# A nanobody against shikimate kinase, one replacement at a time

The starting design is a 113-residue nanobody set against a largely helical face of shikimate kinase from Lactobacillales. Structures and binding effects throughout are computed predictions, not measurements.

Target: MKENIVLIGMPGSGKSTLARMLSNKLRMPMIDLDTEIETYTQKEISQLFEIGESHFRDIETEVAKKFALKKNLIISTGGGIILREENMRALQKNGIVIFLNRHIEKISDDVQIATRPLLKDGVERLQKLYVERIDLYHKYAHITIENNDNLIMALNEIIEALNAYVQKGTANEI

Starting nanobody: DVQLQASGGGSVQAGGSLRLSCVASQNISNLQDMGWYRQVPGSQRERVALISGDYTNYAGSVEGRFTISRDNAKNSIYLQMNNLKPEDSAVYYCRAYKRRIYWGQGTQVTVSS

Backbone model:
């Protein structure tokens, strides 16, 4: 069985909240890669972006590879994790990648733009990010879950999808 | 499961117009992402147009010439293709997303000089 659960999705798609809910339900530890990057660098994400986006992405790849080798973790990722194939190949090796899909209009209603460096221009920036990223989220996800209504429904759908995924993996054991 | 049935392809001279239709087997208000993709033999499918809710986007090569639209009452999306060029010749596929990606059967568009 793959032992990690990796959440990907747009900023504001509910990754951190559902990661915490999953952690409680499954009794698995969780980490947030952006928090781990801040610990590793002793800098805030916004400060790293001021140095340069490629600088941040290099660090993001380094931290992602480190945590991808662990087992029995729920890993909440930054919205741009999918921009580098090597991040996703590393995370997929020991982890089931779940795309949390949420409509842009729902995200824009809930997002506090001031806390997200890539969202300074509001809804127009979200629309641009969506276009740039949606096919990549679909490409790398093993499971996609809709988070447009009720968080409890989304949590239950994640658990059902994980159980189904494990049963398929057991049938195909190596 | 979502079934998609695409139609409206054909042959047209450069500068002409075609309208593609894609009918879904389920209520399209429940579909998250719908779009049109095209493929020339030997190449990967490329996205031409995307619609999600009220949000639309186009590939740069077709912007201003193609329009994607949705009719929830008819469970359909459309691609209006104007000012067609020979390089628009391809098999066009509609795509929908609901828990996984579904593809329609392709419809051939051929634009002659």
């Amino acid at each position: 069985m793959k032992e990690n659960i990796v959440l990907i999705g747009m900023p504001g798609s509910g990754k951190s909240t559902l990661a915490r809910m999953l952690s409680n339900k499954l009794r698995m530890p969780m980490i947030d890669l952006d928090t781990e990057i801040e610990t590793y660098t002793q800098k805030e994400i916004s400060q790293l972006f001021e140095i340069g986006e490629s600088h941040f992405r290099d660090i993001e790849t380094e931290v992602a590879k480190k945590f991808a080798l662990k087992k029995n973790l729920i890993i909440s990722t930054g919205g741009g994790i999918i921009l580098r194939e090597e991040n996703m190949r590393a995370l997929q090796k020991n982890g089931i990648v779940i795309f949390l899909n949420r409509h842009i209009e729902k995200i824009s209603d809930d997002v506090q733009i001031a806390t997200r460096p890539l969202l300074k221009d509001g809804v127009e920036r979200l629309q641009k990010l969506y276009v740039e990223r949606i096919d990549l989220y679909h490409k790398y996800a093993h499971i996609t879950i809709e988070n447009n209504d009720n968080l409890i429904m989304a949590l239950n759908e994640i658990i059902e999808a994980l159980n189904a995924y494990v049963q398929k993996g057991t049938a195909n054991e190596i | 499961d979502v079934q998609l049935q695409a139609s409206g392809g054909g042959s047209v001279q450069a500068g002409g117009s075609l309208r593609l239709s894609c009918v879904a087997s389920q209520n399209i208000s429940n579909l998250q992402d719908m779009g049109w993709y095209r493929q020339v033999p030997g190449s990967q499918r490329e996205r031409v147009a995307l619609i999600s809710g009220d949000y639309t986007n186009y590939a740069g090569s077709v912007e201003g010439r193609f329009t994607i639209s949705r009719d929830n009452a008819k469970n359909s999306i459309y691609l209006q293709m104007n000012n067609l060029k020979p390089e628009d010749s391809a098999v066009y596929y509609c795509r929908a997303y609901k828990r996984r990606i579904y593809w329609g059967q392709g419809t051939q568009v051929t634009v002659s000089s």

Numbering runs sequentially along each chain rather than by an antibody scheme. The nanobody's CDR2 lies over target Gln127, Tyr130 and Val131, while CDR1 hydrogen-bonds to target residues including His103, Tyr130 and His138. CDR3 reaches target His138, Thr144, Glu146 and Glu157. Framework residues Tyr37 and Arg47 join CDR3's Arg95 around target Asp135.

Each trial makes one replacement in the running best, initially this design.

## Valine in place of Ile101

The binder's Ile101, in CDR3, rests against target His138. Relative to the running best, the valine variant is predicted to bind about the same. The shorter side chain has no steady target contact, which suggests that this one contributes little. Isoleucine stays.

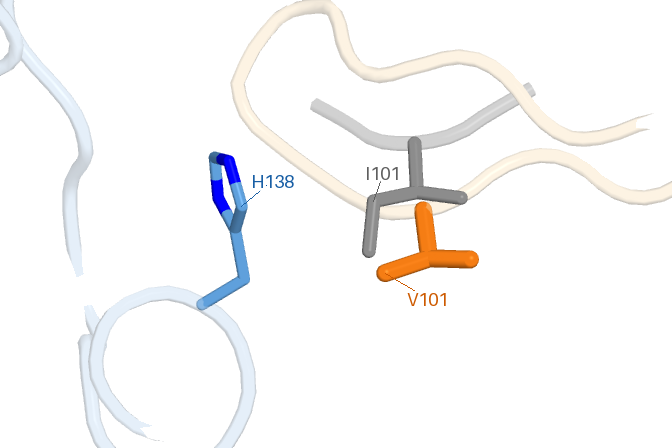
Valine in place of Ile101 near target His138, with the old side chain gray, the new one orange and target residues blue, as in all close-ups. The close-ups each come from a single predicted structure, whose polar contacts are dashed; the discussion ignores those that don't recur across predictions.

## Tyrosine in place of Asp33

Asp33, in CDR1, hydrogen-bonds to target Tyr130 and His138. With tyrosine, predicted binding is enhanced, and this variant becomes the running best. Tyr33 still hydrogen-bonds to His138 and now packs against target Tyr130 and Ile134. Binder Gln32 also meets Tyr130, while binder Leu50 and Ser52 lose interactions with it. The ring probably helps by covering nonpolar surface while keeping one polar link.

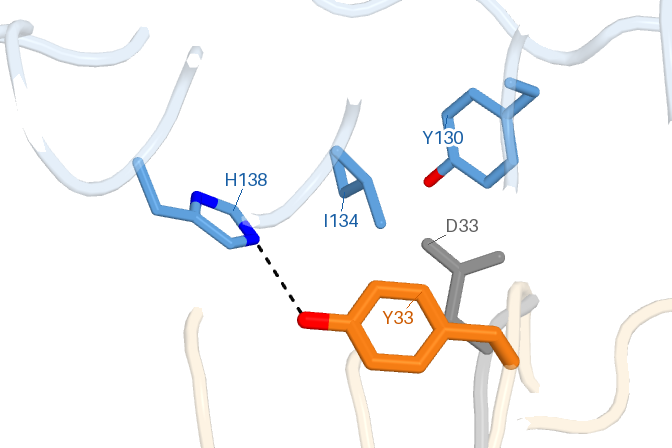
Tyrosine in place of Asp33 near target Tyr130, Ile134 and His138, with the old binder laid onto the new pose.

## Aspartate in place of Gln32

Gln32, in CDR1, now hydrogen-bonds to target Asn101 and Tyr130 and leans on His103 and Tyr130. The predicted effect of aspartate is much stronger binding, and it is carried forward. Asp32 hydrogen-bonds to His103, and binder Asn57 gains contact with target Glu132. Yet Asp32 sits near the like-charged target Glu146, and binder Arg47 loses its salt bridge to target Asp135. A shorter side chain may fit better, but the contacts do not explain so large a gain.

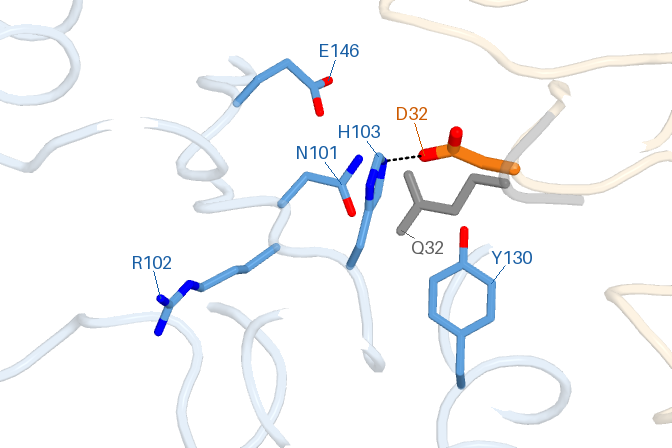
Aspartate in place of Gln32 near target Asn101, Arg102, His103, Tyr130 and Glu146.

## Isoleucine in place of Leu50

Leu50, in CDR2, lies against target Val131 and Ile134. The isoleucine variant is predicted to bind better than the running best and succeeds it. Ile50 touches the same residues, and binder Asp32 adds a hydrogen bond to target Asn101. Branching nearer the backbone may suit the shape of this hydrophobic patch.

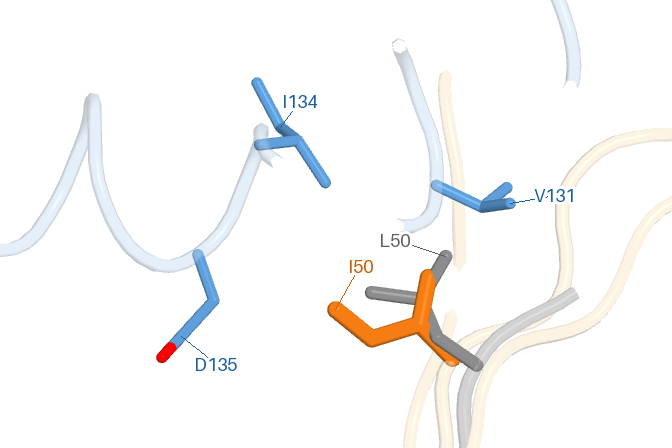
Isoleucine in place of Leu50 near target Val131, Ile134 and Asp135.

## Isoleucine in place of Tyr33

The binder's Tyr33 covers target Tyr130, Ile134 and His138, hydrogen-bonding to the last. In the mutant, predicted binding is greatly diminished, so tyrosine stays. Ile33 reaches only Tyr130 and Val131, the pose shifts, and binder Asp32 loses its bonds to target Asn101 and His103. Hydrophobicity alone seems insufficient without tyrosine's reach and hydroxyl.

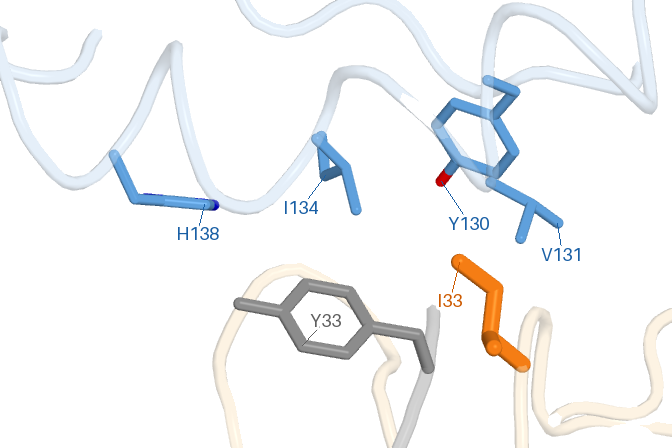
Isoleucine in place of Tyr33 near target Tyr130, Val131, Ile134 and His138.

## Lysine in place of Tyr97

Tyr97, in CDR3, packs against target His138 and hydrogen-bonds to Glu146. The expected effect of lysine is far weaker binding, and it is dropped. No reliable pose emerges. Although lysine could in principle pair with glutamate, a flexible chain probably cannot replace the ring's flat packing surface.

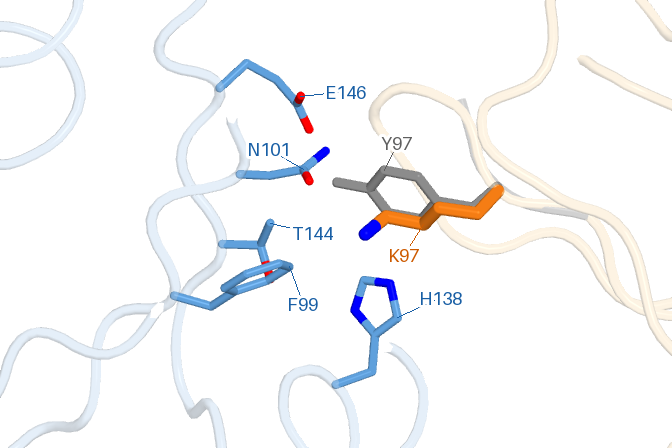
Lysine in place of Tyr97 near target Phe99, Asn101, His138, Thr144 and Glu146, with the variant laid onto the earlier pose.

## Tyrosine in place of Asp32

The binder's Asp32 hydrogen-bonds to target Asn101 and His103. Relative to the running best, the tyrosine variant is predicted to bind far worse, and aspartate stays. The complex cannot be modelled with confidence, so any reason is tentative, but the ring may be too bulky for this polar site.

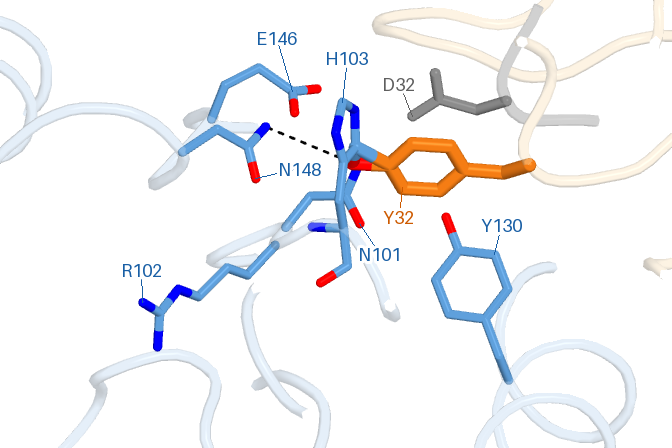
Tyrosine in place of Asp32 near target Asn101, Arg102, His103, Tyr130, Glu146 and Asn148.

## Phenylalanine in place of Lys98

Lys98, in CDR3, only grazes target His103. With phenylalanine, predicted binding is diminished, so lysine is retained. The ring finds no lasting partner, and binder Ile50 loses contact with target Ile134. The replacement may disturb the loop, or remove a charge useful near an acidic surface.

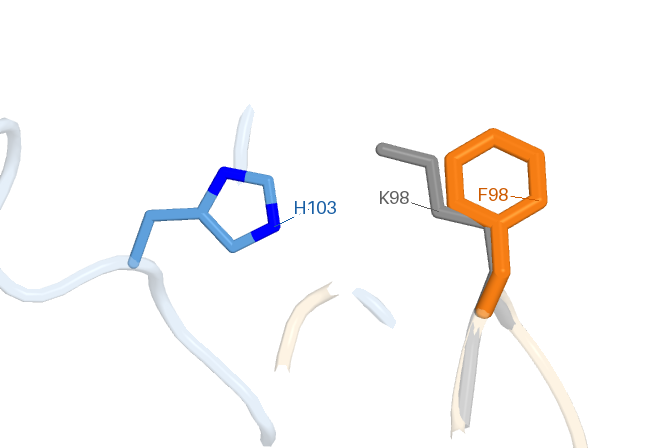
Phenylalanine in place of Lys98 near target His103.

## Valine in place of Arg99

Arg99, in CDR3, rests on target Glu146 in the running best. The computed effect of valine is weaker binding, and it is not kept. Val99 scarcely reaches Glu146. Lost length or lost charge could be responsible, since target Glu146 and Glu157 make this region acidic.

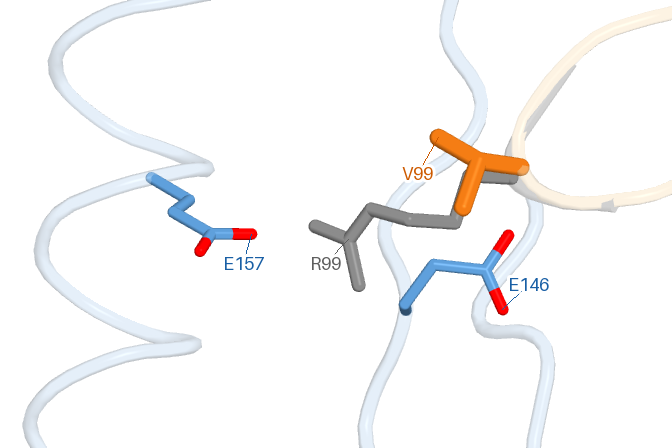
Valine in place of Arg99 near target Glu146 and Glu157.

## Alanine in place of Ser52

Ser52, in CDR2, sits against target Tyr130. The alanine variant is expected to bind about as well as the running best, which stands. Ala52 makes the same contact, so the serine hydroxyl appears dispensable in this pose.

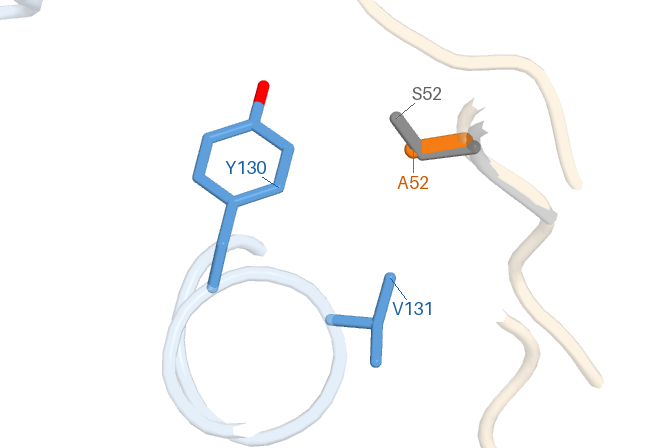
Alanine in place of Ser52 near target Tyr130 and Val131.

## Glutamine in place of Asn57

Asn57, in CDR2, touches target Val131 and Glu132. In the mutant, predicted binding is diminished, and asparagine stays. Gln57 keeps only Val131. Binder Arg47 regains its salt bridge to target Asp135 and a hydrogen bond to the Val131 backbone, but binder Ile50 parts from target Ile134. The longer side chain may alter how CDR2 is seated.

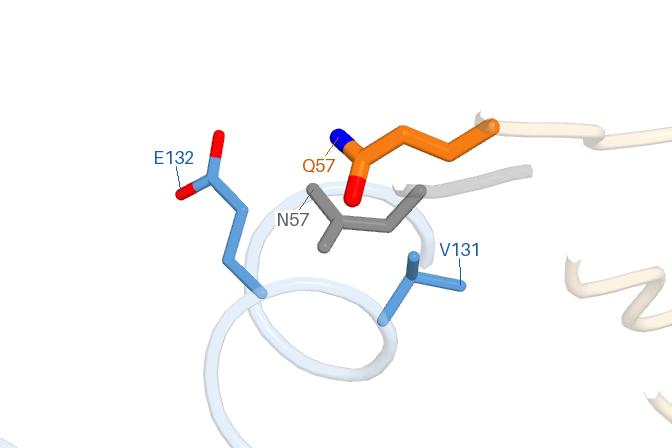
Glutamine in place of Asn57 near target Val131 and Glu132.

## Tyrosine in place of Arg95

Arg95, in CDR3, forms a salt bridge with target Asp135. The predicted effect of tyrosine is much weaker binding, so arginine remains. The variant has no dependable pose. A neutral ring cannot balance the aspartate's charge, and that pairing may anchor the interface.

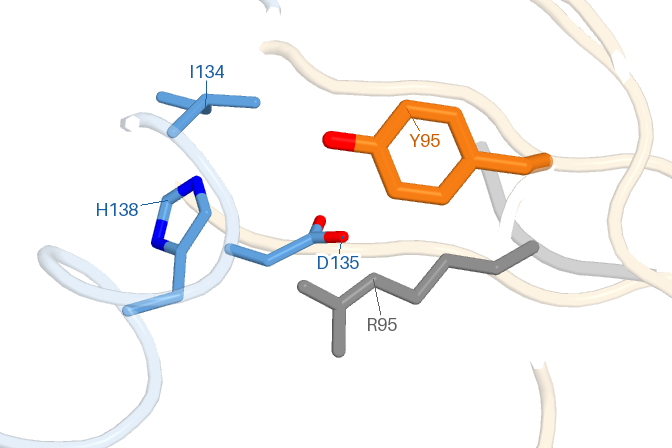
Tyrosine in place of Arg95 near target Ile134, Asp135 and His138.

## Glutamate in place of Tyr55

Tyr55, in CDR2, lies along target Glu124, Gln127, Lys128 and Val131. Relative to the running best, the glutamate variant is predicted to bind about the same, and it is not adopted. Glu55 keeps these contacts apart from Glu124. The ring seems unnecessary here, and the nearby Lys128 may help accommodate an acid.

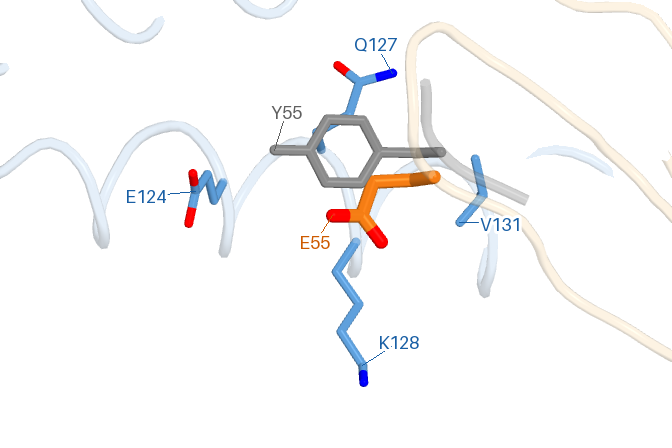
Glutamate in place of Tyr55 near target Glu124, Gln127, Lys128 and Val131.

## Aspartate in place of Asn57

The binder's Asn57 presents a neutral amide to target Val131 and Glu132. With aspartate, predicted binding is sharply diminished, and the variant is set aside. Asp57 touches only Val131, while binder Arg47 and Ile50 change as they did with glutamine. Since aspartate matches asparagine in size, repulsion from Glu132 plausibly explains the steeper loss.

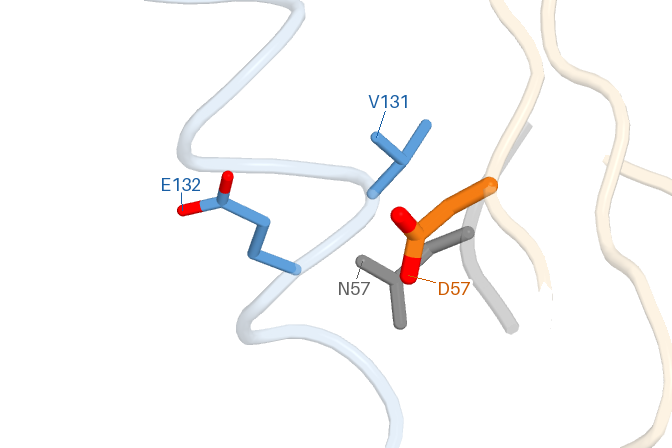
Aspartate in place of Asn57 near target Val131 and Glu132.

## Leucine in place of Arg99

The binder's Arg99 lays a long, charged side chain against target Glu146. The expected effect of leucine is weaker binding, so arginine stays. Leu99 maintains that contact, though binder Asp32 loses its bond to target Asn101. Taken with valine, this suggests that positive charge matters beyond simply reaching Glu146.

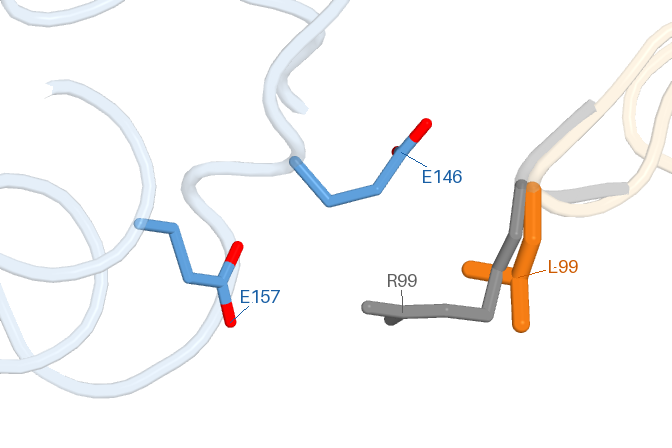
Leucine in place of Arg99 near target Glu146 and Glu157.

## Arginine in place of Tyr97

The binder's Tyr97 spans target His138 and Glu146. The arginine variant is predicted to bind far worse than the running best and is discarded. Arg97 still touches His138 but forms a salt bridge with target Asp135 instead of bonding to Glu146. The pose shifts, breaking the hydrogen bonds from binder Tyr33 to His138 and binder Tyr37 to Asp135. As with lysine, positive charge seems a poor substitute for the ring and hydroxyl.

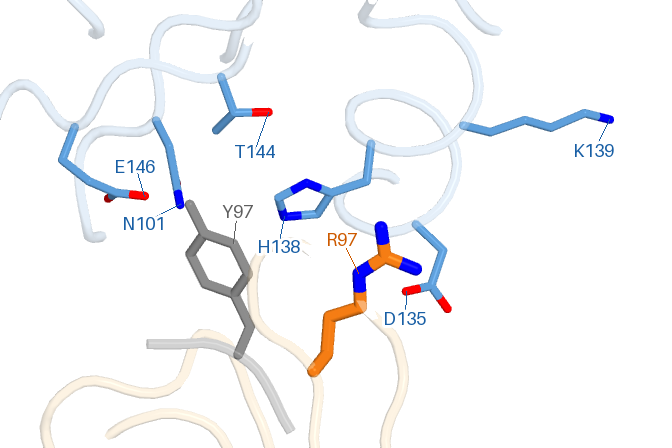
Arginine in place of Tyr97 near target Asn101, Asp135, His138, Lys139, Thr144 and Glu146.

## Glutamine in place of Asp32

This replacement restores the starting residue where the binder's Asp32 bonds to target Asn101 and His103. In the mutant, predicted binding is greatly diminished, and aspartate stays. Gln32 bonds to both partners and escapes the like-charge pairing with target Glu146, although binder Ile50 loses contact with target Val131. Hydrogen bonds alone therefore do not explain the preference; aspartate's compactness or its charge may.

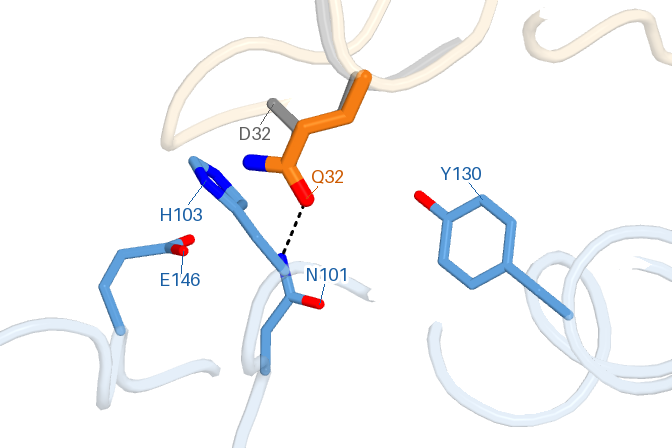
Glutamine in place of Asp32 near target Asn101, His103, Tyr130 and Glu146.

## Lysine in place of Asn57

The binder's Asn57 borders target Val131 and the acidic Glu132. The computed effect of lysine is weaker binding, so asparagine remains. Lys57 touches both without forming a salt bridge. Binder Arg47 again regains its bonds, but packing is lost between binder Tyr33, Ile50 and Tyr55 and target His138, Ile134 and Glu124, respectively. Every replacement here separates Ile50 from Ile134, suggesting that asparagine helps seat the loop.

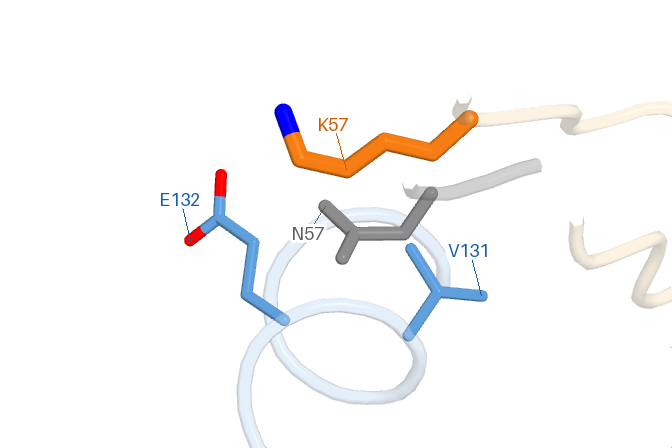
Lysine in place of Asn57 near target Val131 and Glu132.

## What the target wants

The best design overall carries aspartate in place of Gln32, tyrosine in place of Asp33 and isoleucine in place of Leu50. It is predicted to bind far better than the starting design, with a confidently modelled interface.

Final nanobody: DVQLQASGGGSVQAGGSLRLSCVASQNISNLDYMGWYRQVPGSQRERVAIISGDYTNYAGSVEGRFTISRDNAKNSIYLQMNNLKPEDSAVYYCRAYKRRIYWGQGTQVTVSS

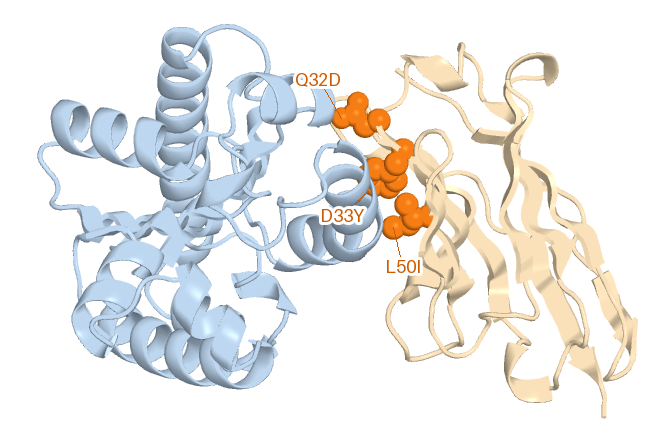
The whole final complex, with the target pale blue, the binder pale orange and side chains that differ from the start as orange spheres.

The predictions favor a nonpolar center with well-placed polar groups around it. Binder position 33 suits a tyrosine that covers target Tyr130 and Ile134 and bonds to His138, while position 50 suits isoleucine against Val131 and Ile134. Aspartate at binder position 32 meets target Asn101 and His103, arginine at 95 pairs with target Asp135, and tyrosine at 97 links target His138 to Glu146.

The predictions also favor a small neutral amide at binder position 57 and the basic residues at 98 and 99. Positions 52, 55 and 101 tolerate the replacements tried. The predictions argue against larger neutral residues at 32, isoleucine at 33, an acid at 57, tyrosine at 95, basic residues at 97 and hydrophobic residues at 98 or 99. On this target, a new salt bridge that comes at the expense of central packing is predicted to be a poor trade.